A binder for this thioesterase domain-containing protein has to cover a chemically mixed site, where arginines and a lysine lie among leucines, phenylalanines and exposed loop backbone. The problem is to bury the greasy groups while finding partners for the polar ones, which give up water when the proteins meet. Every structure and outcome here reflects how a predictive model sees the interface, and none is a laboratory measurement.

Target sequence: MQLGRFLPHATLRNILQNRTYCTEASSAKEVLERRMCGLPTLLGFRIVAAERGSVTACLDLREELLAANGYCHAGTVVTLADTACGSGTFLSLPSGAKNFTTIELKSNFLGTATKGQIRCQARLEHEGRSTQVWSAEVFREDGKKIALFRCTQMLLYPR

Starting minibinder, 65 residues in a three-helix fold: SDILDGFSPEEQEKILDIIELALIRQDYDHPTPSEAADAEMNRNVRAYLEDDGIDADKFFRPPGQ

Predicted structure:
């Protein structure tokens, strides 16, 4: 049984006016970045573009993101791709779902990078009620593909 | 509106983000507003609040109650 009042669309938009410095509706990119915290923030993760089913993201390599051999750490690549896919899932949750959790991921590392920006293109491949499958490709600044990535998100619903 | 009164500043920021995401998702699924789409969005907002540990009953409480 649902207790309380129904809030019309216009009422919810009026509540957003409490954000002092926002004169227009936030884009999906802006909302997703505002909620970002933890490891992605530490690594410098940024969203380039986001819409339903598609996220482009990037980060700038620095020494702390490299492995001992001087190449971009595999974990840095995985964090970029996983976060891009997770951001996409969060943006693309079906009605009734409250969140998600990643139950599987896999990456194939096809190349290396030592500096500059790496960029990720993530796409929704399968959209079901219980799961979403996302793929991503990671590129270094010169356009060479350095990784393939895929993950499965289990969608979480209230009891 | 005063609907956010009684929540901490940290909670208010989470609520605002939740509302913005809910509106963005609704535009993807229901680009034309309707009473049914709004009811669905209200159910979704409740679920999002609860997942973030925010008291959804308080948020939806009518004024004066």
């Amino acid at each position: 049984m649902q207790l309380g009042r129904f809030l019309p669309h216009a009422t919810l938009r009026n509540i957003l006016q409490n954000r002092t410095y926002c004169t227009e509706a936030s884009s999906a990119k802006e909302v997703l970045e505002r909620r970002m915290c933890g490891l992605p923030t530490l690594l410098g993760f940024r969203i380039v573009a986001a819409e339903r089913g598609s996220v482009t993201a990037c980060l700038d390599l620095r020494e702390e993101l490299l492995a001992a051999n001087g190449y971009c750490h595999a974990g840095t690549v995985v964090t970029l791709a996983d976060t891009a896919c997770g951001s996409g899932t969060f943006l693309s949750l079906p009605s009734g779902a409250k969140n998600f959790t990643t139950i599987e991921l896999k990456s194939n590392f096809l190349g290396t990078a030592t500096k500059g920006q790496i960029r990720c293109q993530a796409r929704l491949e399968h959209e079901g009620r219980s799961t979403q499958v996302w793929s991503a490709e990671v590129f270094r600044e010169d356009g060479k593909k350095i990784a393939l990535f895929r993950c499965t998100q289990m969608l979480l619903y209230p009891r | 509106s005063d609907i956010l009164d009684g929540f901490s500043p940290e909670e208010q920021e989470k609520i605002l983000d939740i509302i913005e995401l809910a509106l963005i998702r609704q535009d993807y699924d229901h680009p034309t507003p309707s009473e049914a789409a709004d009811a669905e969005m209200n159910r979704n907002v409740r679920a999002y609040l609860e997942d973030d540990g925010i008291d959804a009953d308080k948020f939806f409480r009518p004024p004066g109650q």

Each mutant is compared with the parent sequence, the best design up to that point. Substitutions are always in the binder, and target residues are identified as such.

## Positions 25 and 41

Q: What follows from R25I in helix 1 together with M41Q in helix 2?

A: Predicted binding is about the same, and the parent sequence stays. R25 hydrogen-bonds to the target's F90 backbone and touches its L93, whereas isoleucine leans on target L91. Glutamine at 41 keeps methionine's contact with target L12 but loses target H9. Gains and losses may cancel, though the pair leaves each substitution's effect unknown.

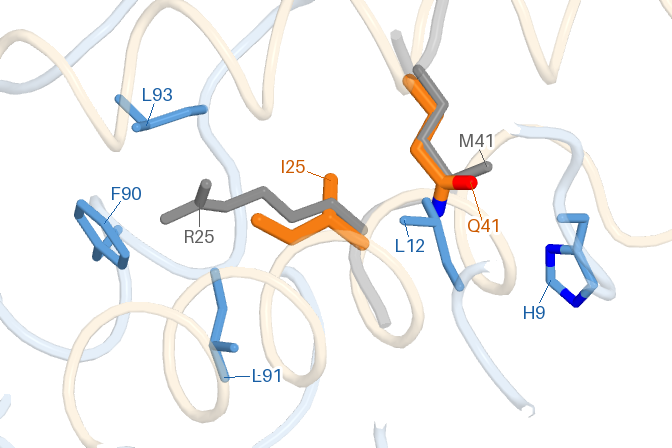
R25I and M41Q near target H9, L12, F90, L91 and L93, with old side chains gray, new ones orange and target residues blue. Dashes in these pictures mark polar contacts in a single prediction; some don't hold up in repeat predictions, and the text doesn't count them.

## Position 26

Q: How does Q26Y, in helix 1, fare?

A: It is predicted to improve binding and becomes the parent sequence. Glutamine only grazes target H9, while tyrosine rests against it, and binder P33 now meets that histidine too. A broad aromatic ring plausibly covers the imidazole better than a flexible amide does.

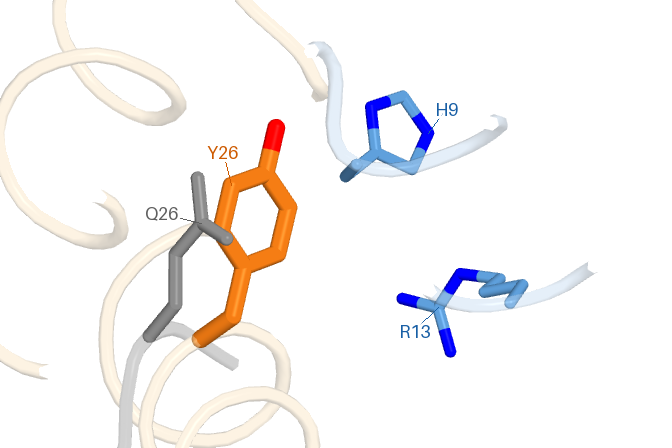
Q26Y beside target H9 and R13.

## Position 27

Q: What happens when helix 1 carries D27L?

A: Predicted binding is far weaker, so D27 stays. Its salt bridge to target R13 gives way to leucine contacts with target S27 and A28. Binder D17 also loses its bridge to target R34. The new contacts with small residues apparently cannot repay the lost charge pairing.

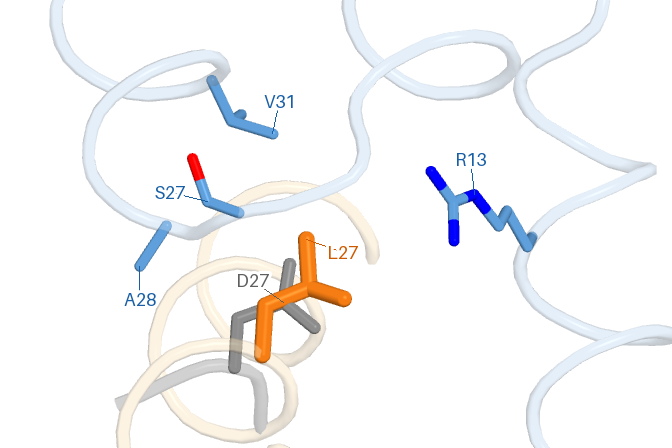
D27L with target R13, S27, A28 and V31, the old binder overlaid on the new pose.

## Positions 16 and 21

Q: How do L16I and L21Q, both in helix 1, perform together?

A: The calculation disfavors this mutant, and both leucines remain. Binder L16 touches target L16 and R19 and hydrogen-bonds to that arginine through its backbone, but isoleucine keeps only the side-on contact with R19. Glutamine at 21 settles against target F90, which leucine merely brushes. Binder E13 also loses its bonds to target R19. Poorer support around that arginine may be the cause, but neither substitution is tested alone.

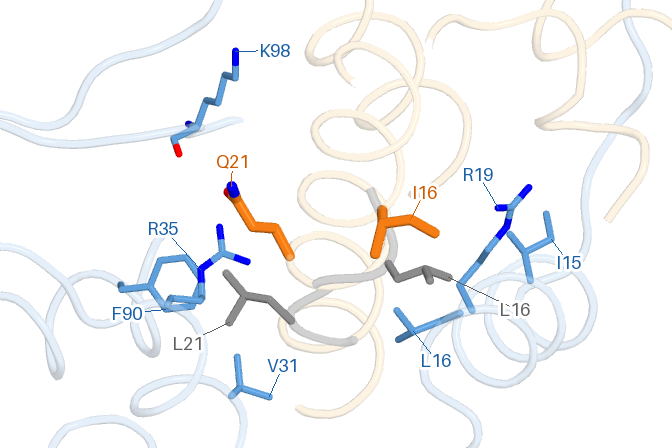
L16I and L21Q with target residues including L16, R19, V31 and F90.

## Positions 20 and 60

Q: What is the effect of E20M in helix 1 plus F60L in helix 3?

A: The pair is predicted to impair binding and is dropped. Methionine retains contact with target L16 and V31 but cannot reproduce glutamate's salt bridges to target R19 and R34, and the hydrogen bond to target S26 disappears. Leucine at 60 still meets target L7, without the backbone hydrogen bond to target R5. Either loss could contribute.

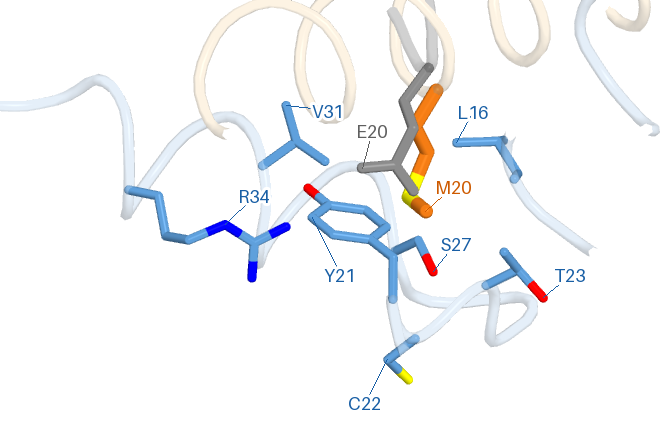
E20M among target residues including L16, S27, V31 and R34.

## Positions 12 and 25

Q: Where does the helix 1 combination of Q12R and R25Q lead?

A: Predicted binding is stronger, and both substitutions enter the parent sequence. Position 12 has no lasting target contact before or after. In the outgoing parent, R25 hydrogen-bonds to the backbone of target L93 and P94, while glutamine bonds to that of target F90. Helix 2 also gains contacts with target S95 and K98. A shorter, neutral side chain may let it settle there, although Q12R could share the credit.

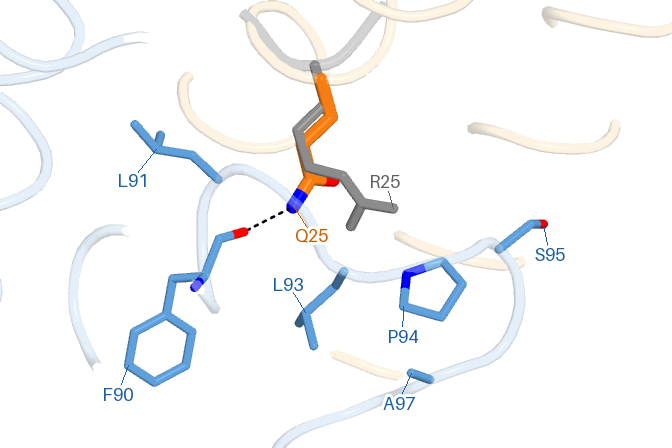
R25Q near target F90, L91, L93 and P94.

## Position 1

Q: What does S1Y do at the binder's N-terminus?

A: This mutant is disfavored by the calculation, so serine stays. Neither side chain holds a steady contact with the target, and the contacts offer no explanation for the decline.

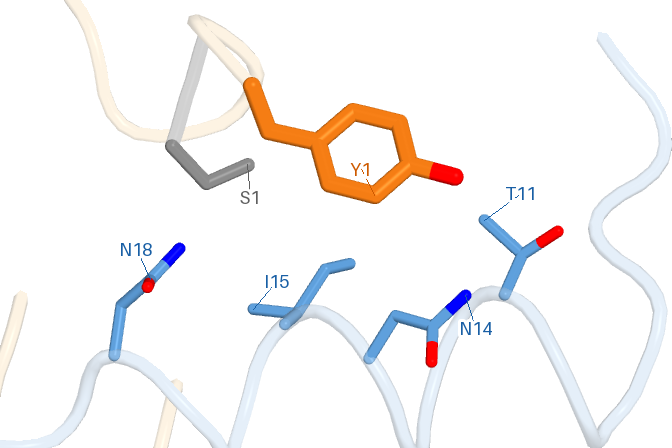
S1Y with target T11, N14, I15 and N18.

## Position 45

Q: How does the calculation treat V45I in helix 2?

A: The mutant is favored and takes over as the parent sequence. Valine scarcely reaches target L12, while isoleucine, longer by one carbon, fits against it. Binder N42 also gains contact with target F6. The extra carbon probably fills a small hydrophobic gap.

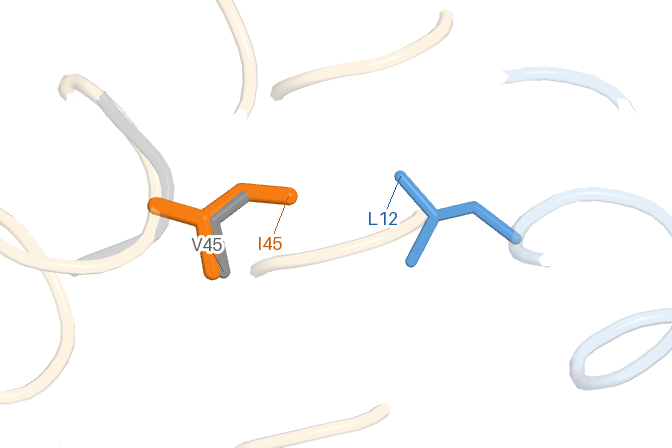
V45I next to target L12.

## Position 44

Q: What comes of N44A, also in helix 2?

A: It is predicted to impair binding severely, and asparagine is retained. The N44 amide hydrogen-bonds to target S95 and the backbone of target G96, whereas alanine makes no stable contact. Binder E40, Y48 and D51 lose contacts along the same stretch, suggesting that the amide holds helix 2 against this target loop.

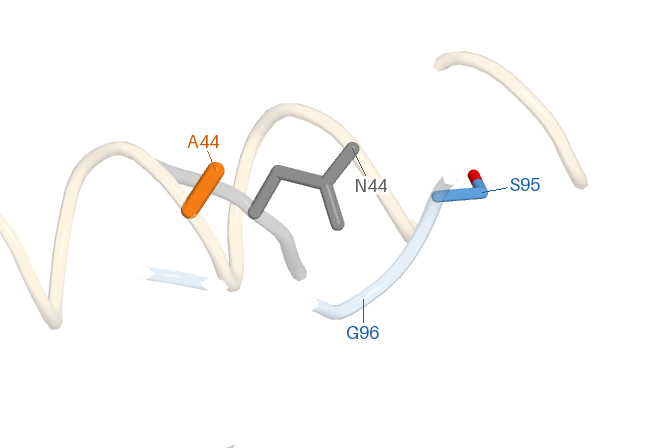
N44A beside target S95 and G96.

## Position 23

Q: What is the result of L23H in helix 1?

A: Predicted binding is much weaker, and the parent sequence is unchanged. Leucine nestles among target H9, L12, R13 and L16. Histidine keeps L12 and R13 and adds a hydrogen bond to the H9 backbone, but loses target L16. A flat, polar ring seems a poor fit for this partly greasy spot, even with a new hydrogen bond.

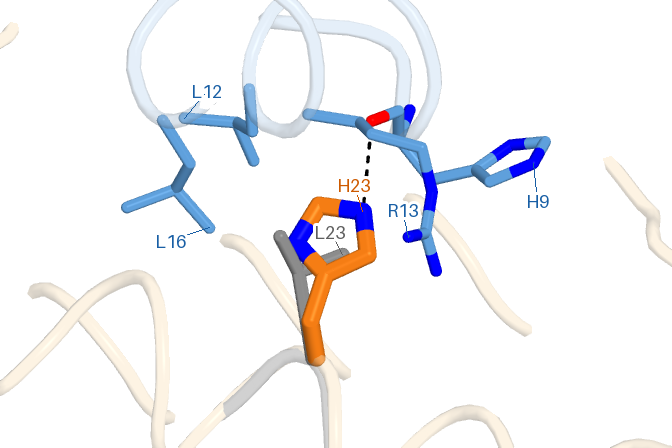
L23H among target H9, L12, R13 and L16.

## Position 29

Q: How does D29N, at the end of helix 1, compare?

A: The calculation disfavors it, so D29 is kept. Aspartate forms a salt bridge with target R52. The similarly shaped but neutral asparagine instead hydrogen-bonds to the target's L93 backbone and touches its P94, while binder N44 loses its bond to target G96. Charge appears to be what makes aspartate useful here.

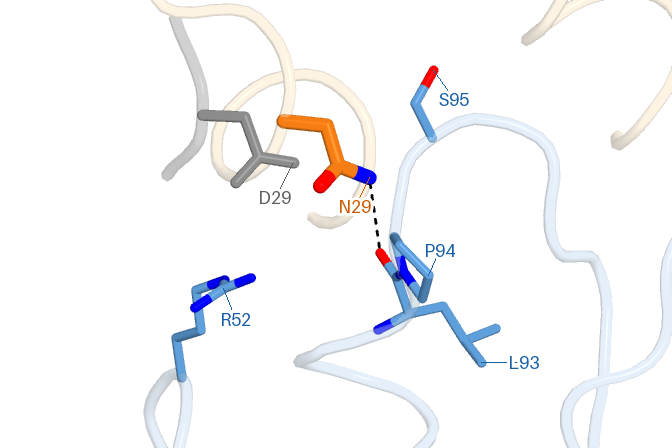
D29N with target R52, L93, P94 and S95.

## Position 20

Q: What happens with E20V alone in helix 1?

A: Predicted binding is far weaker, and glutamate stays. Valine preserves contact with target L16 and V31 but forfeits the salt bridges to target R19 and R34 and the hydrogen bonds to target S26. Binder E13 and D17 also lose their bridges to target R19, as in the mutant containing E20M. Both results suggest that E20 organizes a charged network that hydrophobic contact cannot replace.

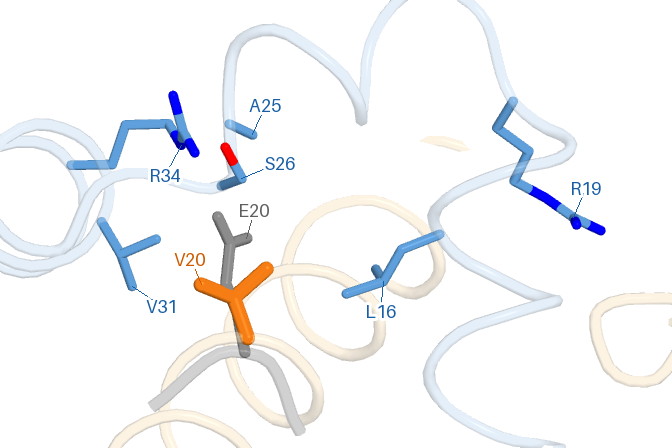
E20V among target residues including L16, R19, S26, V31 and R34.

## Position 24

Q: How does the helix 1 substitution I24V turn out?

A: Predicted binding is essentially unchanged, and the parent sequence keeps isoleucine. Valine still touches target A28 and exchanges target V31 for target S27. Unlike position 45, this position seems indifferent to that one carbon, perhaps because either side chain finds a surface to rest on.

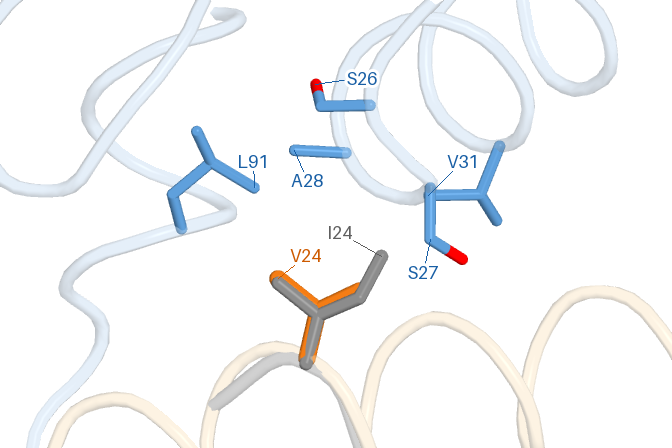
I24V near target residues including S27, A28 and V31.

## Position 17

Q: What does the calculation make of D17R in helix 1?

A: It is strongly disfavored and is not kept. Aspartate bridges to target R19 and R34 and lies against target R35. The mutant cannot be placed reliably on the target, so its contacts are unknown. Repulsion between the new arginine and this positive cluster is a reasonable inference.

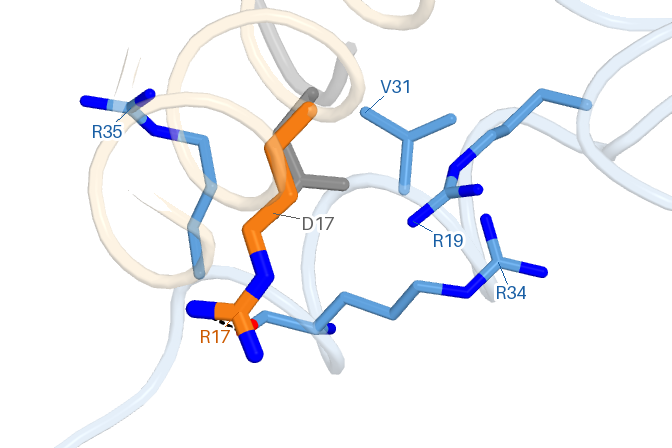
D17R with target R19, V31, R34 and R35.

## Position 48

Q: What follows from Y48M in helix 2?

A: The substitution is predicted to impair binding greatly, so tyrosine remains. Its ring lies against target L93 and K98, while methionine finds no consistent contact. The salt bridge from binder D51 to target K98 also goes. The rigid ring may support the lysine's carbon chain and so position its charged tip.

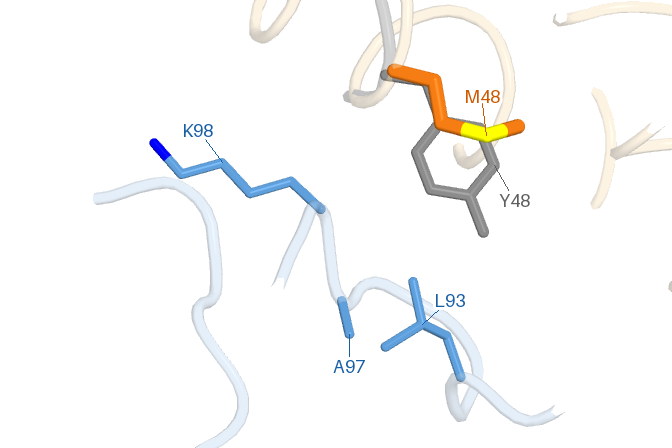
Y48M near target L93, A97 and K98.

## Position 17 again

Q: How does D17N fare in helix 1?

A: Predicted binding is weaker, though less drastically than with arginine, and D17 stays. Asparagine hydrogen-bonds to target R35 and the target's V31 backbone, but the salt bridges to target R19 and R34 are gone. The order of negative, then neutral, then positive fits an electrostatic preference.

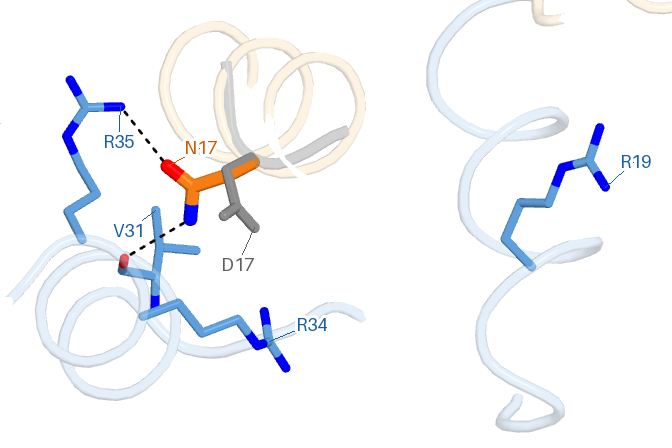
D17N beside target R19, V31, R34 and R35.

## Position 25

Q: What is the effect of Q25W in helix 1?

A: The calculation heavily disfavors this mutant, leaving Q25 in place. Glutamine hydrogen-bonds to the target's F90 backbone and touches its L91, whereas tryptophan only skims target L93. Binder Y48 loses target L93, and binder D51 loses its bond to target N99. Since the mutant containing R25I is tolerated without a hydrogen bond here, the rigid bulk of tryptophan is a likelier cause than the lost bond alone.

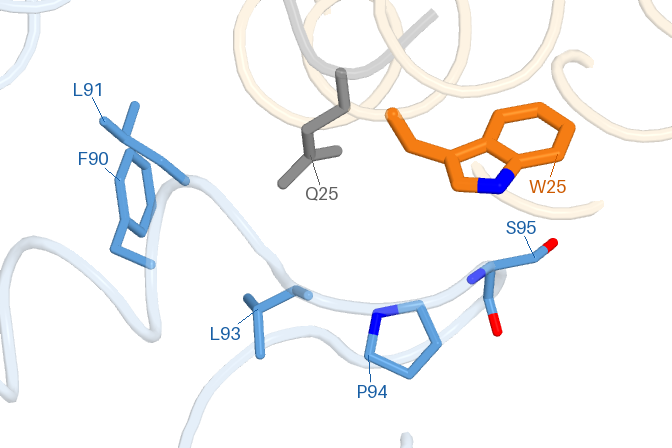
Q25W near target F90, L91, L93, P94 and S95.

## Position 14

Q: What comes of K14R in helix 1?

A: Predicted binding is about level, and lysine stays. It makes only glancing contact with target R35, and arginine has no persistent contact. Keeping the same charge at the margin of the interface probably changes little.

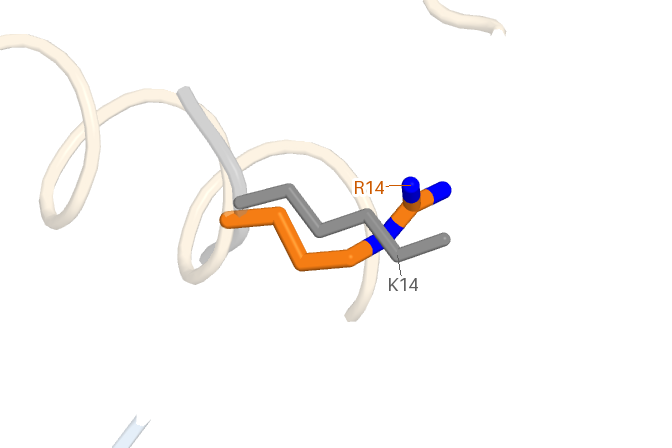
K14R, with no target residue close enough to be drawn.

## The resulting design

The best design carries Q12R, R25Q, Q26Y and V45I. Its predicted binding is far stronger than that of the starting design, and the interface is modelled with confidence.

Final sequence: SDILDGFSPEEREKILDIIELALIQYDYDHPTPSEAADAEMNRNIRAYLEDDGIDADKFFRPPGQ

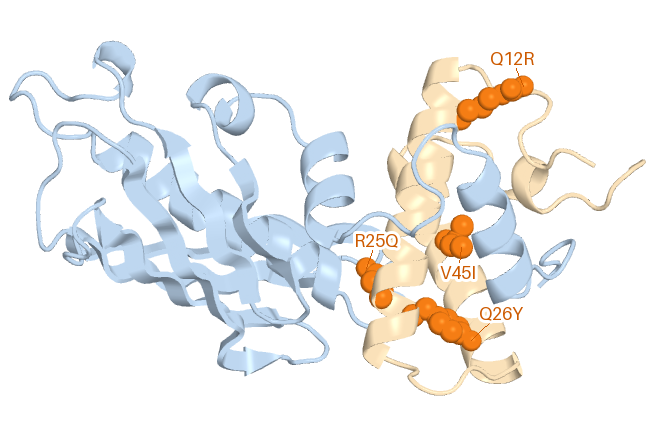
The final complex, with the target pale blue, the binder pale orange and side chains that differ from the start as orange spheres.

## What this target wants

The predictions favor acidic side chains along helix 1 facing the target's arginines: D17 and E20 for target R19 and R34, D27 for target R13, and D29 for target R52. Around target H9 and L12, they favor close-fitting nonpolar surface, with leucine at binder position 23, tyrosine at 26 and isoleucine at 45. On helix 2, they favor the N44 amide for target S95 and G96, and the Y48 ring for target L93 and K98. Glutamine suits position 25 in the model, although its benefit is not separated from Q12R, while positions 14 and 24 tolerate the conservative substitutions tried.

The calculations argue against neutralizing those acids or reversing the charge at 17, putting histidine at 23 or tryptophan at 25, and removing the amide at 44 or the ring at 48. They favor added hydrophobic contact where it fills a gap and leaves the salt bridges intact.